# Side-chain choices for a nanobody against a Stentor NADAR protein

The starting design was a 121-residue nanobody (VHH) that had no reliably modelled position on its target, a NADAR domain-containing protein from Stentor coeruleus. All structures and binding effects described here were computed, not measured, and reflect how a structure prediction model judged the interface.

Target sequence, possibly a single domain of the protein: MEESKPIYFSFGAKAKVIDKSYVFLSNFYESPFTVGGHTYRTVEHYFQSQKTEDEESKFIIINALTPGSAKGLGRKLQIDRELWQQIRVNVMRNAIFLKFSLNPDLKEKLIATGTRDLREFSPRDKFWGGSCKNSQNTLGKIIMSVREELKNHKDNQ

Starting nanobody: QVQLVESGGGLVQAGGSLRLSCAASGFNFSLALLYWYRQAPGKEREWVAAISYNGDNTRYADSVKGRFTISRDNAKNTVYLQMNSLKPEDTAVYYCNVKEETPEGSYPQYWGQGTQVTVSA

The two are predicted to dock like this:
Amino acid sequence: MEESKPIYFSFGAKAKVIDKSYVFLSNFYESPFTVGGHTYRTVEHYFQSQKTEDEESKFIIINALTPGSAKGLGRKLQIDRELWQQIRVNVMRNAIFLKFSLNPDLKEKLIATGTRDLREFSPRDKFWGGSCKNSQNTLGKIIMSVREELKNHKDNQ
Amino acid sequence: QVQLVESGGGLVQAGGSLRLSCAASGFNFSLALLYWYRQAPGKEREWVAAISYNGDNTRYADSVKGRFTISRDNAKNTVYLQMNSLKPEDTAVYYCNVKEETPEGSYPQYWGQGTQVTVSA
Repeated sequence: MEESKPIYFSFGAKAKVIDKSYVFLSNFYESPFTVGGHTYRTVEHYFQSQKTEDEESKFIIINALTPGSAKGLGRKLQIDRELWQQIRVNVMRNAIFLKFSLNPDLKEKLIATGTRDLREFSPRDKFWGGSCKNSQNTLGKIIMSVREELKNHKDNQ
Repeated sequence: QVQLVESGGGLVQAGGSLRLSCAASGFNFSLALLYWYRQAPGKEREWVAAISYNGDNTRYADSVKGRFTISRDNAKNTVYLQMNSLKPEDTAVYYCNVKEETPEGSYPQYWGQGTQVTVSA
């Protein structure tokens, strides 16, 4: 029985293990969706904006010209870090679900990955990333969970 | 030199309308987030409305939602605030504000001089 190799994805890293055809899996990939009256260009914009309930601060983050800028702005927010650590996985899962359910072309690409293991190339981030031996691959696990949920919706149509 | 010049303020009766304009120069208007703020006498300046650089996103303070509309014309380097169903509590100096993203990821901001809006009962 032949097993498929893991898919390593990244927006901008240049390691040989990265399959650039899967850049759409990155939180930095352009994947616009609208929820609650806000349009979010990327998962990163959404994720960072959920750190605050202040509408002025949300607007600045949501409209950052790059996902890198959105990340930097989110890191500067004064937040309850213990509360954020409790909810951030759920926030990420909501973002990933919205990205793939509301972008049909990305949904099809995600489903086309079949049952392959999806791993973010992020050697310094052991919680979200999946490129090191001790990495938890939390982002990859979320994406694979959403992949399975979206397959079930497609099968029931 | 960054310049923001507001106009269109004045005296109006409750229920009336005004359109504010803010003409901008000295920066890349098409990459800027644009805001209206207001400050009533003796009160802190408060945010009123915001519009993204391409106009796709707008947001309003709850106190003006449904009555005010922000818009921009990037060809004329101008941001507008259409104010309908005006109330005496809308009386304030209205300020145009721009936040410009730099290549370094900072957001320096610039303010206009303001335009007075007075709504009589």

Residues were numbered sequentially along each chain, without an antibody numbering scheme. Every replacement was made in the binder, and each variant was built from and compared with the reference, the best design up to that point.

## Positions across the three CDRs

The first variant combined L31M in CDR1 with R59Y in CDR2 and was a poorer predicted binder. It exchanged a branched hydrophobic side chain for a flexible one and a positive charge for an aromatic ring. Neither design had a dependable pose, so contacts could not explain the drop, and the start remained the reference.

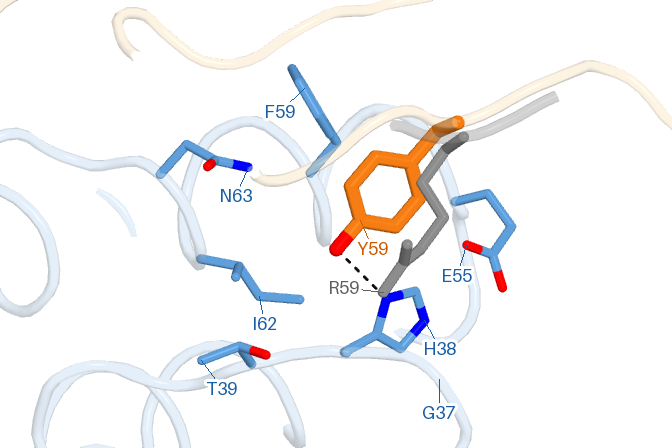
R59Y near target His38, Glu55 and Phe59, with the old side chain gray, the new one orange and target residues blue. Dashes in these pictures mark polar contacts in a single prediction; a bond that most other predictions lack is treated as absent in the text.

E101N, in CDR3, left predicted affinity about the same. The neutral Asn101 rested against target Leu65, whereas the acidic Glu101 could not be placed with confidence. That contact brought no evident advantage, and Glu101 stayed.

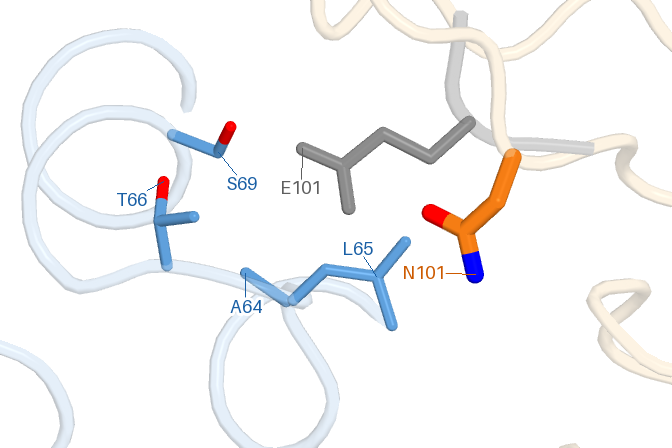
E101N beside target Ala64, Leu65, Thr66 and Ser69.

With N57V, in CDR2, predicted affinity was lower. Valine removed a side chain capable of hydrogen bonding, but the binder's placement was uncertain before and after, leaving the cause open. Asn57 was retained.

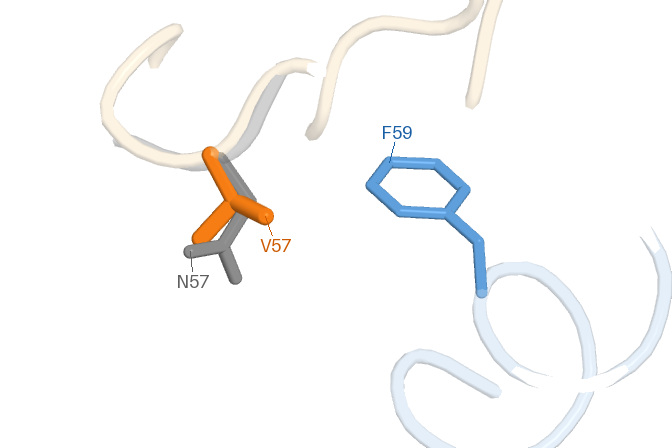
N57V near target Phe59, with the old binder laid onto the new pose.

G105D, in CDR3, gave a poorer predicted binder. Aspartate adds charge and restricts a backbone that glycine leaves flexible, though without a trustworthy pose neither effect could be shown to matter. The reference kept Gly105.

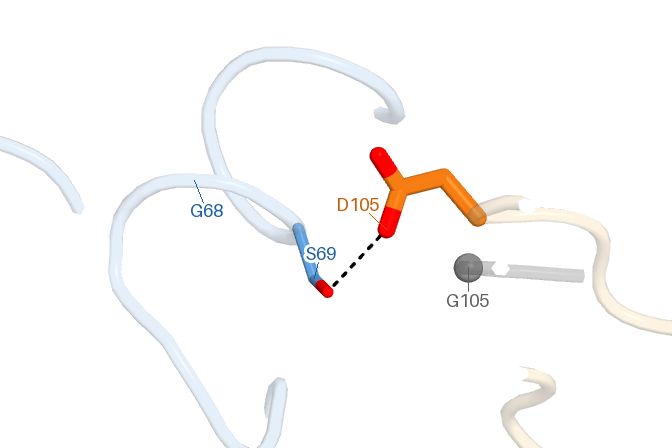
G105D near target Gly68 and Ser69.

## CDR2 and its neighbours

N57D produced a far better predicted binder and became the reference. The nanobody now took up a defined position, with Asp57 lying against Phe59 and hydrogen bonding to Asn63, both on one target helix. Aspartate is nearly the same shape as asparagine, but its charged carboxylate is a stronger hydrogen-bond acceptor. That may have suited the amide of Asn63, with which the earlier valine's side chain could not have bonded.

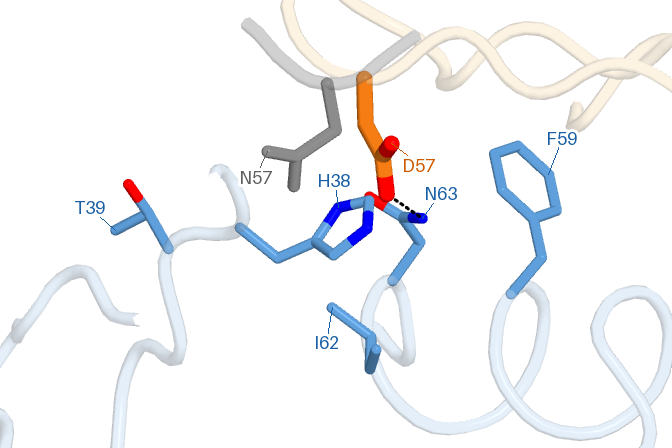
N57D with target Phe59, Ile62 and Asn63.

When R59V in CDR2 was paired with Y107S in CDR3, predicted affinity was far lower. Binder Arg59 had formed a salt bridge with target Glu55, hydrogen bonded to His38 on a target strand, and lain against His38 and Phe59. Binder Tyr107 had covered target Ile60 and Leu73. Both new side chains were much shorter and the pose became uncertain again, although the loss could not be divided between them. Neither was kept.

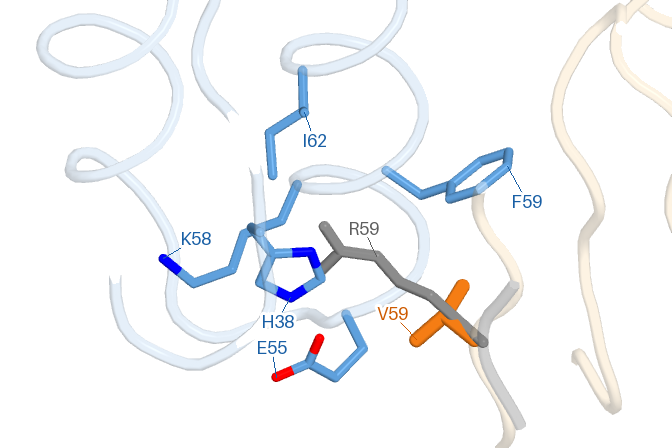
R59V with target His38, Glu55 and Phe59.

Y53Q in CDR2, together with E100V in CDR3, gave higher predicted affinity, and both entered the reference. Tyr53 had leaned on Leu65 in a target loop. Gln53 preserved that contact and added a hydrogen bond to the backbone of target Asn63, a plausible benefit of its flexible, amide-tipped side chain. Position 100 made no consistent target contact as either residue, but removing its charge may also have contributed.

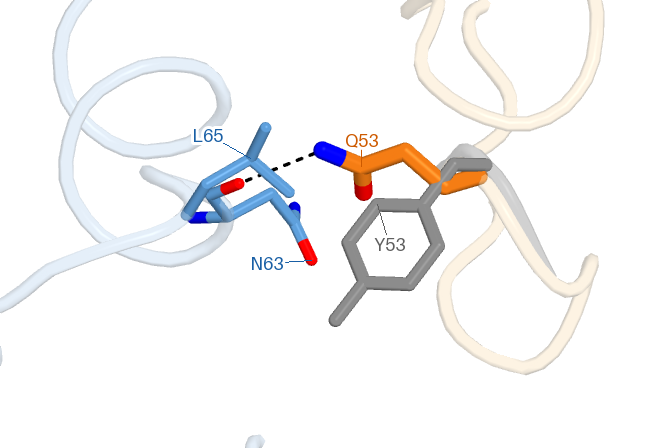
Y53Q beside target Asn63 and Leu65.

## CDR1 and the surrounding loops

The single CDR1 replacement Y35L made a better predicted binder and was carried forward. Tyr35 had pressed against target Phe59, while the smaller Leu35 only grazed target Glu56. Elsewhere, binder Lys99 gained contact with target Ile60, and binder Glu101 with target Ser69. Removing the ring may have let CDR3 settle closer, a reminder that a residue can help by leaving room for others.

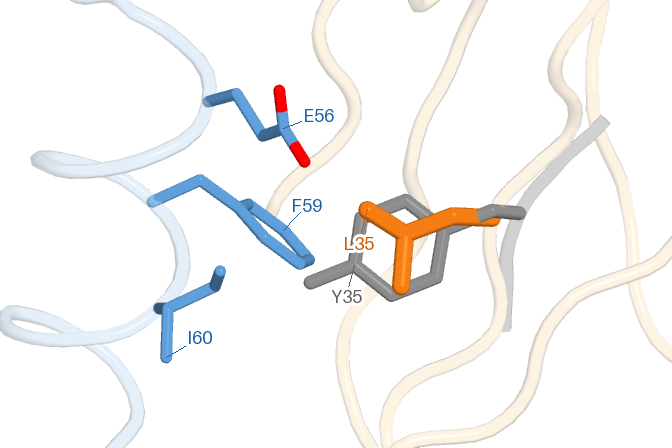
Y35L with target Glu56, Phe59 and Ile60.

Predicted affinity was far lower for the variant carrying S52H and R59K in CDR2 and E101D in CDR3. In the reference, Ser52 fitted against target Phe59 and Asn63, and Arg59 engaged target His38, Glu55 and Phe59. Glu101 lay against target Leu65 and Ser69, hydrogen bonding to Ser69 and to the Leu65 backbone. The variant could not be positioned reliably and was set aside. Histidine may have been too bulky, lysine lacks arginine's broad hydrogen-bonding head, and aspartate has less reach than glutamate. Any of these could have mattered, even though the charges at 59 and 101 were conserved.

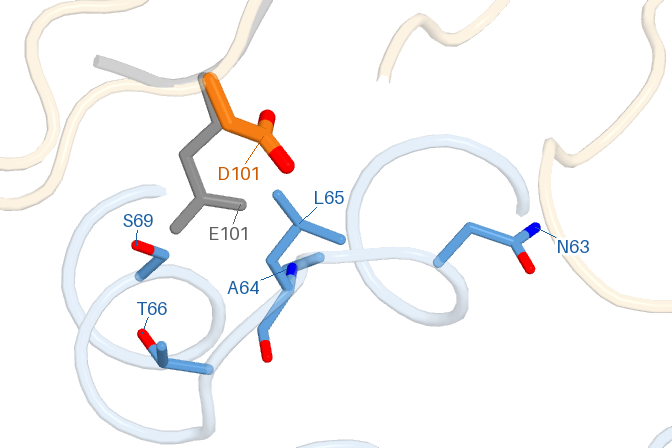
E101D near target Leu65, Thr66 and Ser69, with the variant laid onto the earlier design's pose.

A32S, N54A and Y107V, one in each CDR, together yielded a better predicted binder and a new reference. Positions 32 and 54 had no persistent target contact before or after. Tyr107 had spanned target Ile60, Ala64 and Leu73, whereas Val107 met only Leu73. Binder Glu101 gained contact with Ala64, and binder Arg59 stopped packing against target His38 but kept its hydrogen bond. The compact valine perhaps made space for Glu101, though no replacement could be credited alone.

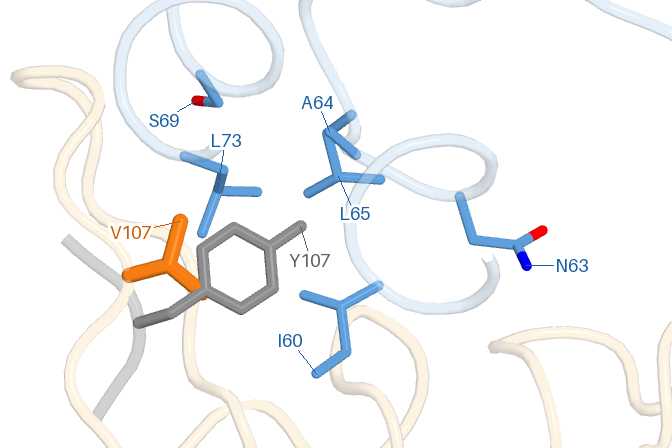
Y107V with target Ile60, Ala64 and Leu73.

## Side chains around target Phe59 and Ile60

Combining L31T in CDR1 with I51M and R59M in CDR2 resulted in a far poorer predicted binder. Positions 31 and 51 only brushed target Leu65 and Phe59, respectively, with either side chain. Met59 lay against target Glu55 and Phe59 but lacked arginine's salt bridge to Glu55 and hydrogen bond to His38. Binder Leu35 gained contact with target Ile60, while binder Leu33, Trp47 and Ser52 lost theirs with target Asn63, Glu55 and Phe59, respectively. The missing polar interactions were a likely cause, suggesting that length alone was not enough at position 59. The reference stood.

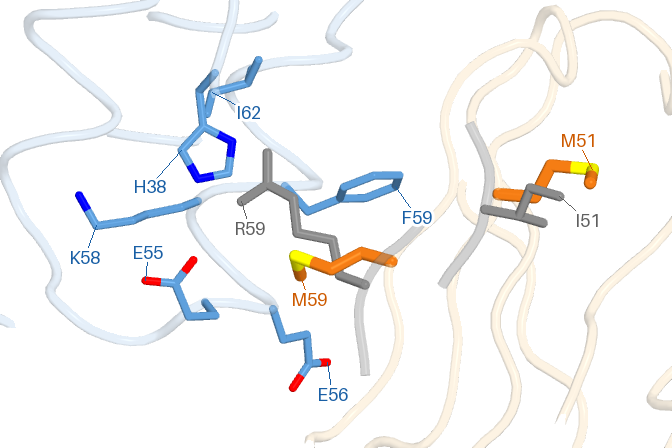
R59M and I51M with target His38, Glu55 and Phe59.

For L31V and L33T in CDR1 with V107I in CDR3, predicted affinity was far lower. Leu33 had reached across target Phe59, Ile60 and Asn63, but the shorter, more polar Thr33 met only Phe59. Binder Ser52 also lost Phe59, and binder Glu101 lost a hydrogen bond to target Thr66. There were gains: Val31 sat more fully on target Leu65, Ile107 reached target Ser69 as well as Leu73, and binder Arg59 again packed against target His38. These apparently did not make up for the losses, and none of the replacements was adopted.

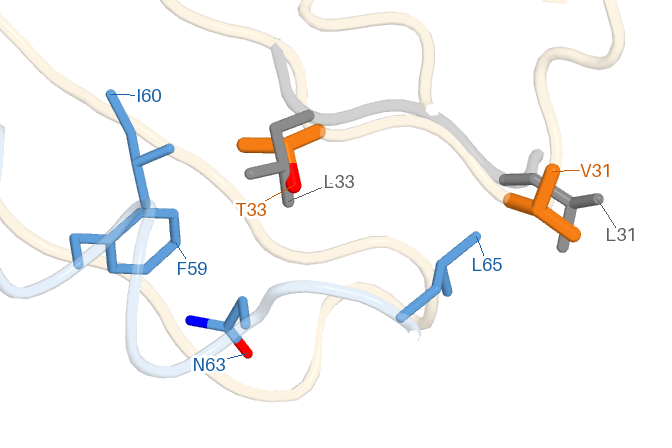
L33T and L31V with target Phe59, Ile60, Asn63 and Leu65.

The pair D57N and V107I was a poorer predicted binder and was not retained. Asn57 still touched target Phe59 but made no hydrogen bond to Asn63, while Ile107, like valine, rested on target Leu73. Binder Leu35 picked up target Ile60, but binder Leu33 and Ser52 lost Phe59, and binder Arg59 lost its salt bridge to target Glu55. This agreed with the earlier result for N57D alone, although Ile107 may have shared in the decline.

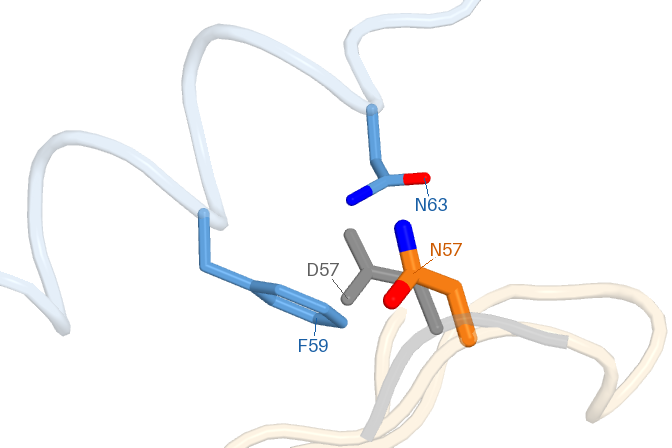
D57N beside target Phe59 and Asn63.

K99Y and E101K, both in CDR3, led to far lower predicted affinity. Tyr99 contacted target Ile60 as lysine had. Glu101, however, had nestled against target Ala64, Leu65 and Ser69, hydrogen bonding to the backbone of Leu65 and Thr66 and to the side chains of Thr66 and Ser69. Lys101 merely skimmed Thr66 and Ser69, and the backbone of binder Gly105 lost its hydrogen bond to Ser69. Lysine's ammonium group cannot accept hydrogen bonds, which probably explained much of the loss, though the tyrosine's effect was not isolated. The reference was unchanged.

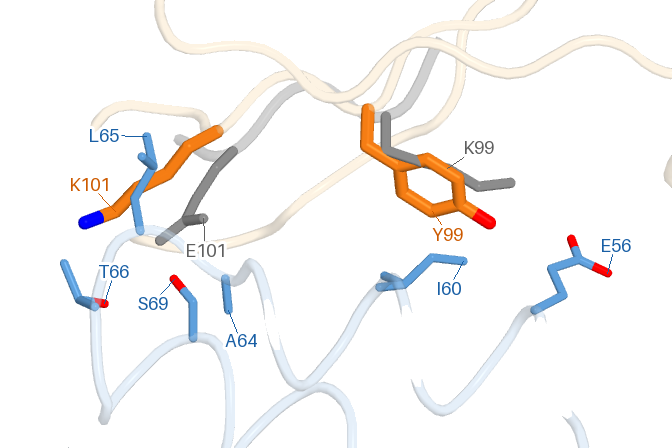
E101K and K99Y with target Ile60, Leu65, Thr66 and Ser69.

L35F, in CDR1, was a poorer predicted binder, so Leu35 stayed. Phe35 packed against target Phe59 and Ile60, where leucine had only grazed Glu56, and binder Arg59 regained packing on target His38. Yet the hydrogen bonds from binder Glu101 to target Thr66 and from the binder Gly105 backbone to target Ser69 disappeared. As with tyrosine, a ring here seemed to add local contact at the expense of CDR3's fit.

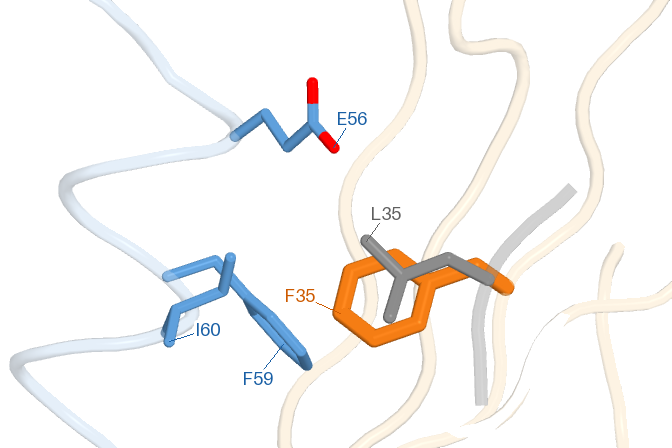
L35F with target Glu56, Phe59 and Ile60.

## What this target wants from a binder

The best design carried A32S, Y35L, Y53Q, N54A, N57D, E100V and Y107V. It was a far better predicted binder than the start, with a confidently modelled interface.

Final nanobody: QVQLVESGGGLVQAGGSLRLSCAASGFNFSLSLLLWYRQAPGKEREWVAAISQAGDDTRYADSVKGRFTISRDNAKNTVYLQMNSLKPEDTAVYYCNVKVETPEGSVPQYWGQGTQVTVSA

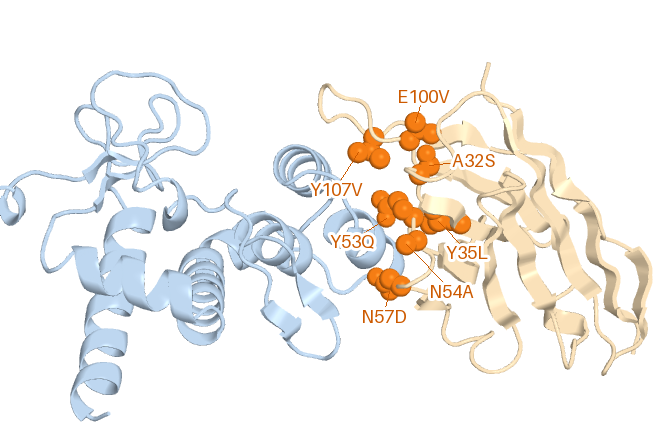
The whole final complex, with the target pale blue, the binder pale orange and side chains that differ from the start as orange spheres.

The predictions favored a binder that covered the hydrophobic face of the target's Glu55 to Asn63 helix and made polar contacts on either side. Binder Leu33 spanned target Phe59 and Ile60, the small Ala50 and Ser52 fitted against Phe59, and Lys99 lay on Ile60. The framework took part too, with binder Tyr37 hydrogen bonding to target Glu56 and Trp47 resting on Glu55 and Glu56.

The clearest polar preference was aspartate at binder position 57, facing target Asn63, whose backbone also bonded to binder Gln53. The predictions further favored arginine at 59 for target Glu55 and His38, and glutamate at 101 for the target's Ala64 to Thr66 loop and Ser69, though that evidence came from combined replacements. Binder Gly105 offered its backbone to Ser69, and the compact Val107 sufficed against target Leu73.

They disfavored aromatic rings at binder position 35, asparagine or valine at 57, and aspartate at 105. Variants that shortened Leu33, enlarged Ser52, replaced Arg59, or shortened or reversed the charge of Glu101 also fared poorly, always alongside other replacements. Overall, the predictions favored side chains that preserved the hydrogen-bond network over those that simply added contact.